Scientist: The target is a nicotinamidase-related amidase from Actinoplanes: MDALVLIDLQNWITRMPLSPRHGAEIAARCATLAADSRAAGVPVWFVRYLDGLGPGADPAAPRNRIVSGLEVRPDEPVVTKYGLGAFDGTPLAGRLRTAGVTHVVLAGIALSHGVGVTAREAAALGFRVTVLEDATTSLSAEGHRQAVQVLKGLVTVTSSASWGVSQVEHISEP

The starting antibody Fv, with its heavy chain (HC) and light chain (LC) each numbered sequentially, is: VH: EVQLVESGGGLVQPGGSLRLSCAASGFTSDLYYSHWVRQAPGKGLEWVAGINSISGSTYYADSVKGRFTISADTSKNTAYLQMNSLRAEDTAVYYCAREQFDGSIVETYWGQGTLVTVSS VL: DIQMTQSPSSLSASVGDRVTITCRASQDINDFLAWYQQKPGKAPKLLISWADSLESGVPSRFSGSGSGTDFTLTISSLQPEDFATYYCQQSAPLPWTFGQGTKVEIK

The two are predicted to dock like this:
Amino acid sequence: MDALVLIDLQNWITRMPLSPRHGAEIAARCATLAADSRAAGVPVWFVRYLDGLGPGADPAAPRNRIVSGLEVRPDEPVVTKYGLGAFDGTPLAGRLRTAGVTHVVLAGIALSHGVGVTAREAAALGFRVTVLEDATTSLSAEGHRQAVQVLKGLVTVTSSASWGVSQVEHISEP
Amino acid sequence: EVQLVESGGGLVQPGGSLRLSCAASGFTSDLYYSHWVRQAPGKGLEWVAGINSISGSTYYADSVKGRFTISADTSKNTAYLQMNSLRAEDTAVYYCAREQFDGSIVETYWGQGTLVTVSS
Amino acid sequence: DIQMTQSPSSLSASVGDRVTITCRASQDINDFLAWYQQKPGKAPKLLISWADSLESGVPSRFSGSGSGTDFTLTISSLQPEDFATYYCQQSAPLPWTFGQGTKVEIK
């Protein structure tokens, strides 16, 4: 079963000076991916990053909220991470397996950092992994290109159109 | 401790040129946008130009495109606005602003402004 | 470009009044809205970021609300130092765009 896993689409992160794509573009593309996934019966999972233990780690602070355009549902999982990878030190792997997920489809910010590390972790844990490169961005264009090259040797790197979530067979989740 | 100081404003004739500077001090991260915002006498705030500190990508308001150039010298912690082919409607106080990212903490700082008068 | 429309363009109020200013974006800007206060001869002062987050040192009588396209700045009990011009500003994509301003005057 496929799951769309959206990484760190938070207010402050989407405003950062990012390259090759602006964070607002990625937020909009991921909102479309999420809406299409919901319509196709593909579960949508969110990962958020909390920075340290001080004021920057307050999950209620507006800067840490997932951008409102993603329209996170009450029944959609939100997993919190405090480091680069979404799996290390979190319940994500166990929760995905309990939900029957075998194919993790990744998008979000940043491919050179949290998304890329998460992709490598997921592959090492035995998940099939697809990265939707056109729904990612990075802290620099060079870092982005390097991350794409490394990941192509390890996981499937493709586009949102090539994944084609609207064509994925619906899997009911009671 | 952090400070933005604009300079380079003055009186210039229509068709002339002027270069504004925004000197930044006390910032510890290179992750920011730098912006110029202007305010004509008795009018509202108008964003003019911006630059991404990492990529160097530049952005312009339609009213200044082709006439103004924003740049940055990261070694001097200074942003610039080169203004060419100046017109009377460019008369304004020009503010620099900086969106600074320090981890998850985002703060926007403003300078005091520098007056540009375009008049014969 | 995203257009920001403020309402009203000016208002007259007395000390102690509740004041409400609205701002509408021409397209969805999530929570990426700021409110500024500006007094004559001074640089704009940031009051609220992220639509509803008060900046340090800003009195609790100021509040912001809204998301997406419709946003509100409220002053619960107007004080003499609050007579100023207020601007909303979106920071979602570049270019930044500002509302035209709302001048709050003493009645």

Where does it sit?

Colleague: The HC surrounds target Pro17 and reaches Trp12 and Asp51, while the LC covers the stretch from Pro62 to Gly69. Both meet target Arg15. Residues labelled HC or LC are the antibody's, and the rest are the target's. All structures and outcomes here are computed, with no experimental confirmation.

Scientist: In the first trial, would HC Y33K count as an affinity-maturing mutation?

Colleague: No, predicted affinity erodes sharply. HC Tyr33, in CDR-H1, rests against Pro17, and with lysine no reliable pose emerges. Proline packs well against aromatic faces, which a flexible, charged chain probably cannot imitate.

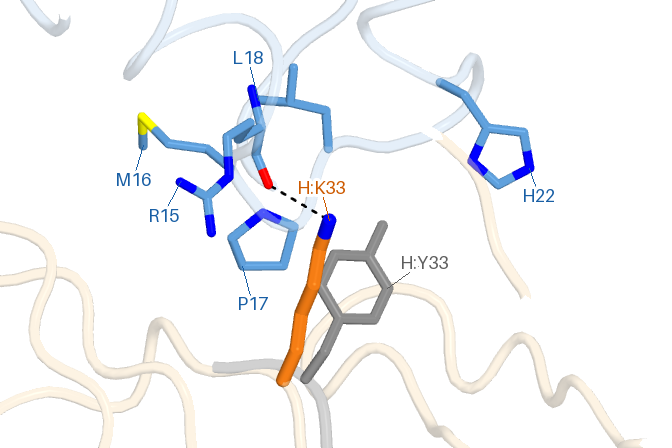
HC Y33K near target Arg15, Pro17 and His22, with the old side chain gray, the new one orange and target residues blue. Each close-up shows one of several predicted models, with close polar atoms joined by dashes; the text goes by what most predictions agree on, which may be fewer bonds.

Scientist: Would HC Y33D tighten or loosen the grip?

Colleague: Loosen it greatly, by prediction. The ring against Pro17 gives way to a short carboxylate, and the placement is again uncertain. Reversing the charge apparently cannot replace the lost surface.

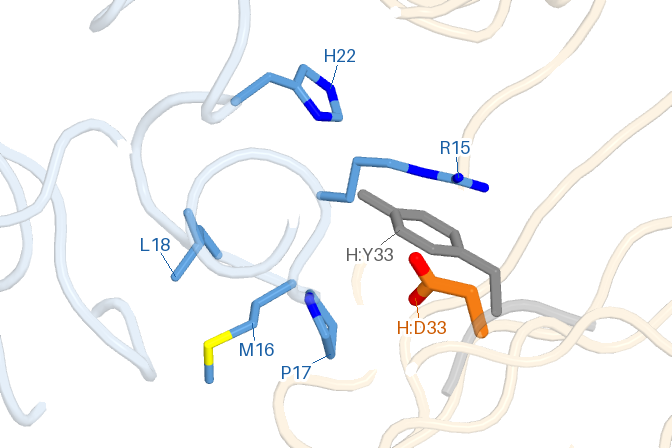
HC Y33D beside target Arg15, Pro17 and His22.

Scientist: Would HC F101L bind any differently from the parent sequence?

Colleague: Yes, far more weakly, in the prediction. HC Phe101, in CDR-H3, lies across Arg15, Met16 and Pro17. Leucine yields no dependable pose, suggesting that hydrophobicity without a broad, flat ring is insufficient.

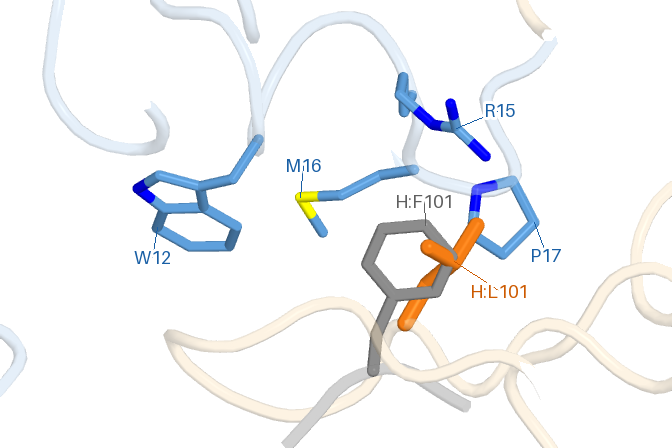
HC F101L with target Trp12, Arg15, Met16 and Pro17.

Scientist: Is HC L31V going to bind worse?

Colleague: Yes, it is expected to. HC Leu31 is another CDR-H1 contact with Pro17. The shorter valine may not reach, though its pose is too uncertain to tell.

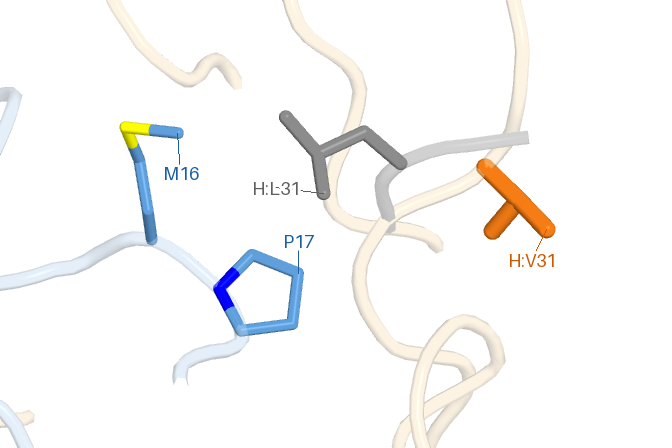
HC L31V laid onto the parent's pose, near target Met16 and Pro17.

Scientist: What is the expected outcome of HC F101D?

Colleague: Probably much diminished binding. Aspartate might seem a partner for Arg15, but HC Glu99 already forms that salt bridge. The ring's contacts are given up and no clear pose results, so, as with leucine, the missing aromatic face is the likely cause.

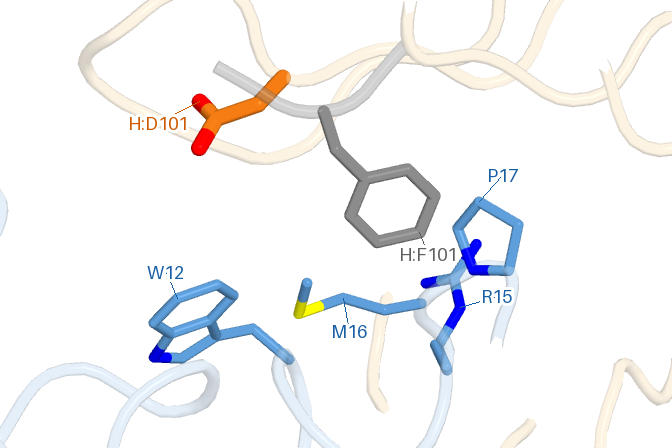
HC F101D laid onto the parent's pose, near target Arg15, Met16 and Pro17.

Scientist: Is the binder improved by HC Y33S?

Colleague: It appears not; predicted binding worsens greatly. Serine keeps a hydroxyl but has no ring to cover Pro17, and the complex cannot be placed reliably. That points to tyrosine's ring as the useful part.

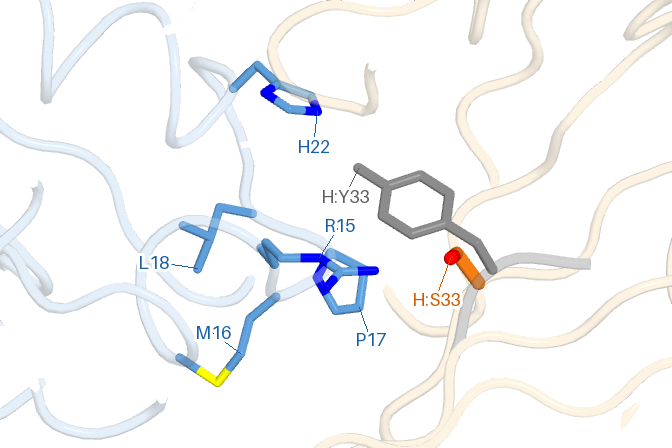
HC Y33S beside target Arg15, Pro17 and His22.

Scientist: Would HC S53F mature affinity?

Colleague: No, computed affinity falls. HC Ser53, in CDR-H2, only grazes Pro17. Phenylalanine might crowd an already well-covered proline, but without a trustworthy pose that is conjecture.

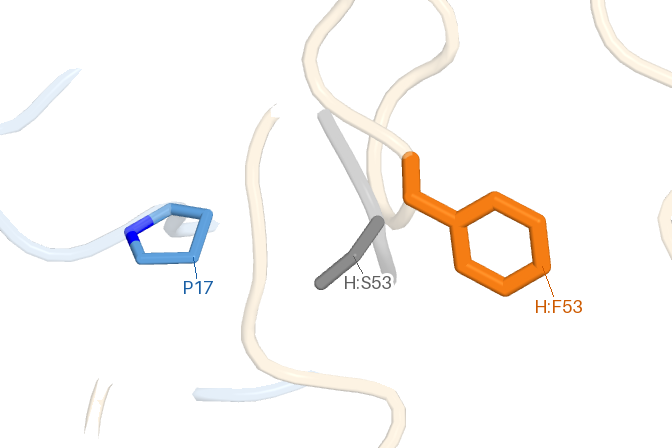
HC S53F near target Pro17.

Scientist: Does HC Y32I tighten or loosen the hold?

Colleague: It is predicted to loosen it considerably. HC Tyr32 hardly meets Pro17, and isoleucine gives no credible pose, so contacts don't explain the loss. The tyrosine may support CDR-H1's shape.

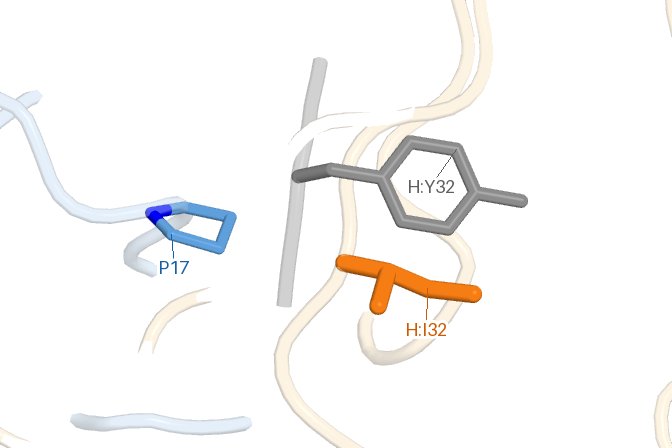
HC Y32I near target Pro17.

Scientist: Would LC S53E change binding?

Colleague: Yes, modelled binding is far stronger. LC Ser53, in CDR-L2, sits against Pro62. Glutamate keeps that contact and adds a salt bridge to Arg63 and a hydrogen bond to its backbone, so length and negative charge both seem useful. In CDR-H3, HC Ser104 gains hydrogen bonds with Arg63 and the Leu53 backbone, and HC Ile105 now meets Leu53. This becomes the parent sequence.

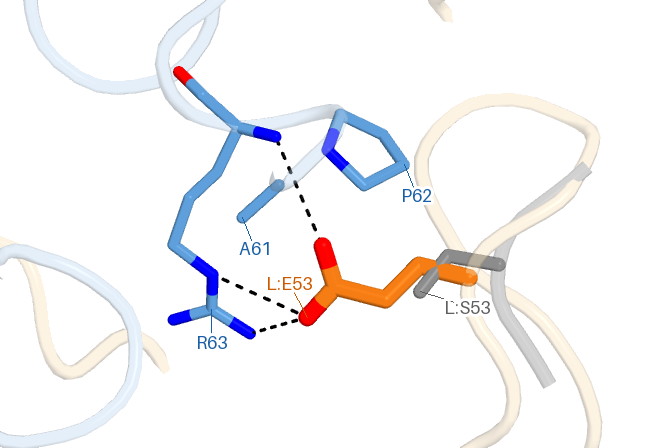
LC S53E with target Ala61, Pro62 and Arg63.

Scientist: On this new parent, is HC Y33K going to bind worse?

Colleague: Yes, much worse, according to the prediction. HC Tyr33 now touches Met16 as well as Pro17, and lysine again leaves the pose unresolved. The LC gain evidently cannot compensate for losing the ring.

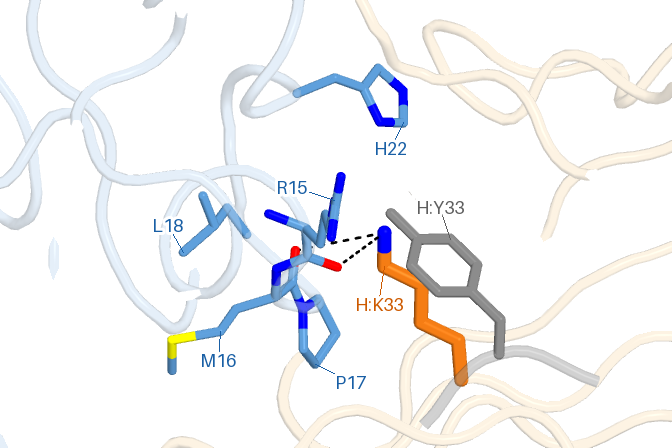
HC Y33K beside target Met16, Pro17 and His22.

Scientist: What should we expect from HC S55Y?

Colleague: Probably a large drop in binding. HC Ser55, in CDR-H2, brushes Leu18 and Ser19, while tyrosine presses against Ser19 and Ala141. However, HC Asn52 and HC Ser104 lose their hydrogen bonds to the Leu18 and Leu53 backbones, respectively, and HC Ile54 leaves Ser140. The added bulk seems to displace more useful contacts.

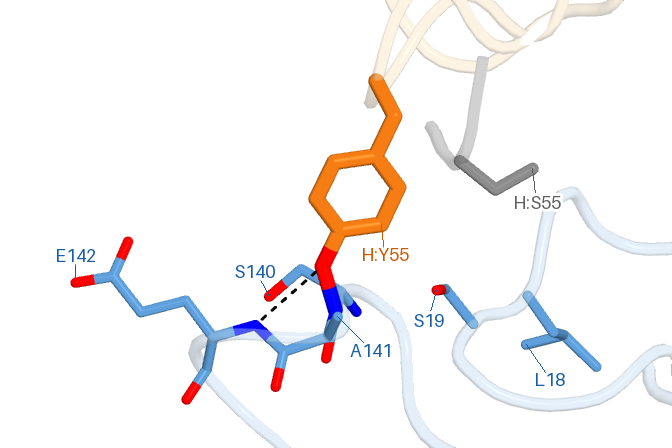
HC S55Y among target Leu18, Ser19, Ser140 and Ala141.

Scientist: Does HC Y33W improve the binder?

Colleague: It appears so, as predicted binding rises. Where tyrosine touches Met16 and Pro17, tryptophan keeps Pro17, reaches His22 and hydrogen-bonds to the Arg15 backbone. It retains the aromatic face that lysine, aspartate and serine lack, and its indole NH is a donor. Those gains apparently outweigh losing Met16 and the contact between HC Ile54 and Pro17. It joins LC S53E in the parent sequence.

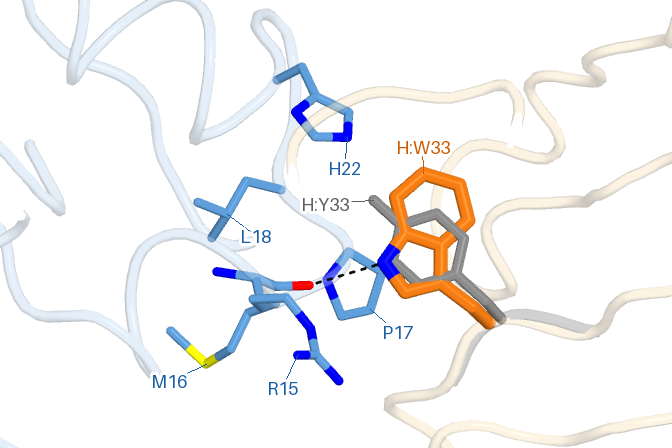
HC Y33W with target Arg15, Met16, Pro17 and His22.

Scientist: Would LC N30L be affinity-maturing?

Colleague: No, modelled affinity declines. LC Asn30, in CDR-L1, touches Val67 and hydrogen-bonds to Ser68 and the Gly69 backbone. Leucine keeps only the Val67 contact, and HC Ser104 loses its bond to the Leu53 backbone. The sizes are similar, so the polar amide is probably what matters.

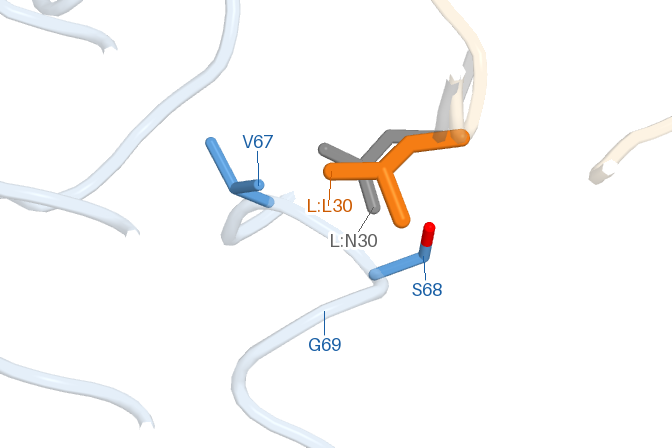
LC N30L with target Val67, Ser68 and Gly69.

Scientist: Would HC Y32R make the grip tighter or looser?

Colleague: Much looser, by prediction. Tyrosine's contact with Pro17 is marginal and arginine gives no settled pose, so again contacts offer little explanation. Together with isoleucine, this suggests a structural role for the ring.

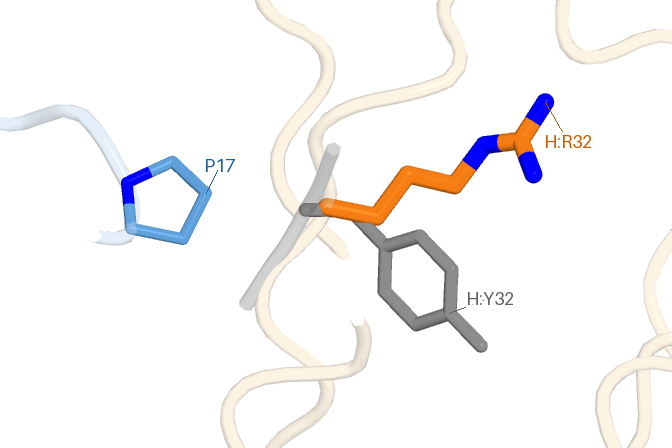
HC Y32R near target Pro17.

Scientist: Would LC A92L bind differently from the parent sequence?

Colleague: Yes, it is expected to bind more strongly. LC Ala92, in CDR-L3, only skims His22 and Ala24. Leucine settles against Thr14 and Ala24, plausibly filling a gap beside their methyl groups. It is carried forward with LC S53E and HC Y33W.

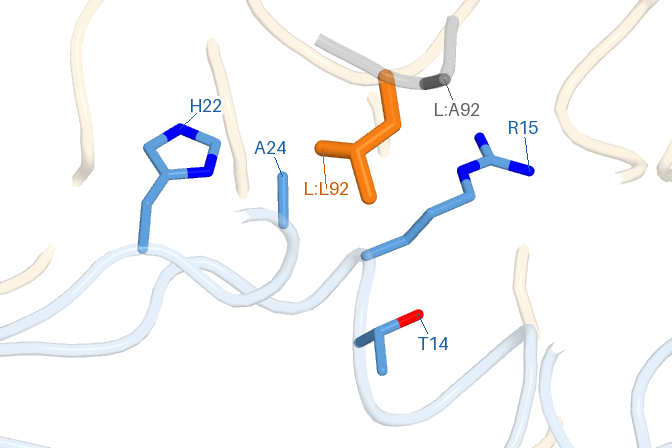
LC A92L among target Thr14, Arg15, His22 and Ala24.

Scientist: Is HC G103N going to bind worse?

Colleague: No, about equally in the prediction. HC Gly103, in CDR-H3, lies at the fringe of Trp12 and Asp51. Asparagine touches Leu53 but adds no hydrogen bond, and an amide presumably gains little against a hydrocarbon. The parent keeps glycine.

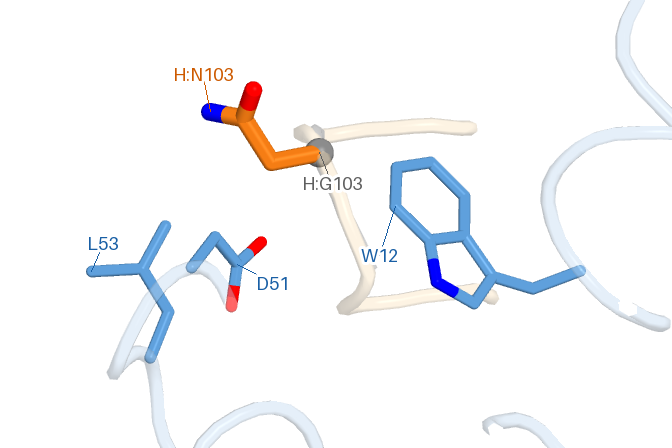
HC G103N with target Trp12, Asp51 and Leu53.

Scientist: What is the likely outcome of HC S55T?

Colleague: Probably diminished binding. Serine and threonine both just brush Ser19. LC Leu92 gains contact with Arg15, but HC Asn52 loses its bond to the Leu18 backbone, as it does with tyrosine here. Even an extra methyl may disturb CDR-H2.

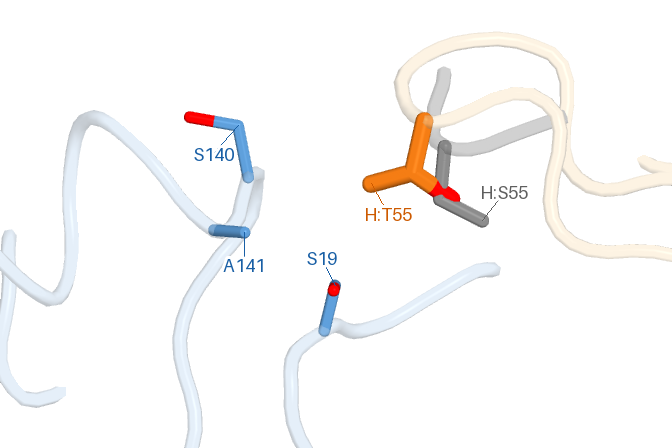
HC S55T near target Ser19, Ser140 and Ala141.

Scientist: Which design comes out best?

Colleague: The one combining HC Y33W, LC S53E and LC A92L, with a confidently modelled interface and far better predicted binding than the start: VH: EVQLVESGGGLVQPGGSLRLSCAASGFTSDLYWSHWVRQAPGKGLEWVAGINSISGSTYYADSVKGRFTISADTSKNTAYLQMNSLRAEDTAVYYCAREQFDGSIVETYWGQGTLVTVSS VL: DIQMTQSPSSLSASVGDRVTITCRASQDINDFLAWYQQKPGKAPKLLISWADELESGVPSRFSGSGSGTDFTLTISSLQPEDFATYYCQQSLPLPWTFGQGTKVEIK

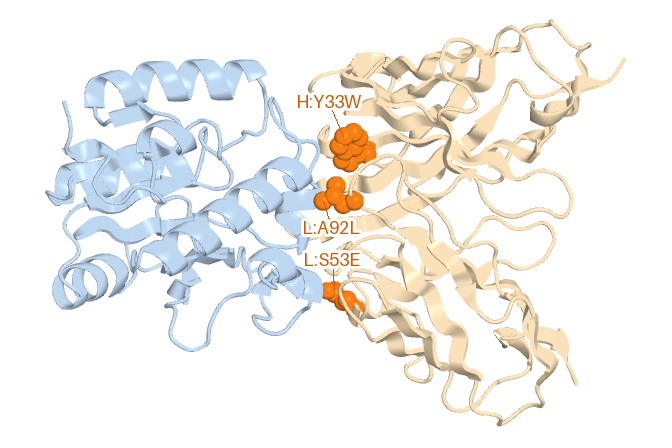
The final complex, with the target pale blue, the binder pale orange and the mutated side chains as orange spheres.

Scientist: So what does this target want from a binder?

Colleague: The predictions favor aromatic cover over Arg15 to Pro17, from HC Trp33 and HC Phe101, flanked by HC Leu31 and with HC Tyr32 retained. They favor glutamate at LC 53 for Arg63, leucine at LC 92 against Thr14 and Ala24, and a hydrogen-bonding amide at LC 30 beside Gly69.

Other modelled contacts go untested by mutation. HC Glu99 pairs with Arg15, LC Asp31 and LC Asp52 pair with Arg65, and LC Phe32 and LC Trp50 lie against Asn11 and Arg15.

The predictions argue against giving up the rings at HC 32, 33 and 101, shortening HC Leu31 or making LC 30 nonpolar. They also favor small serines at HC 53 and 55, where added bulk appears costly even when it touches more of the target.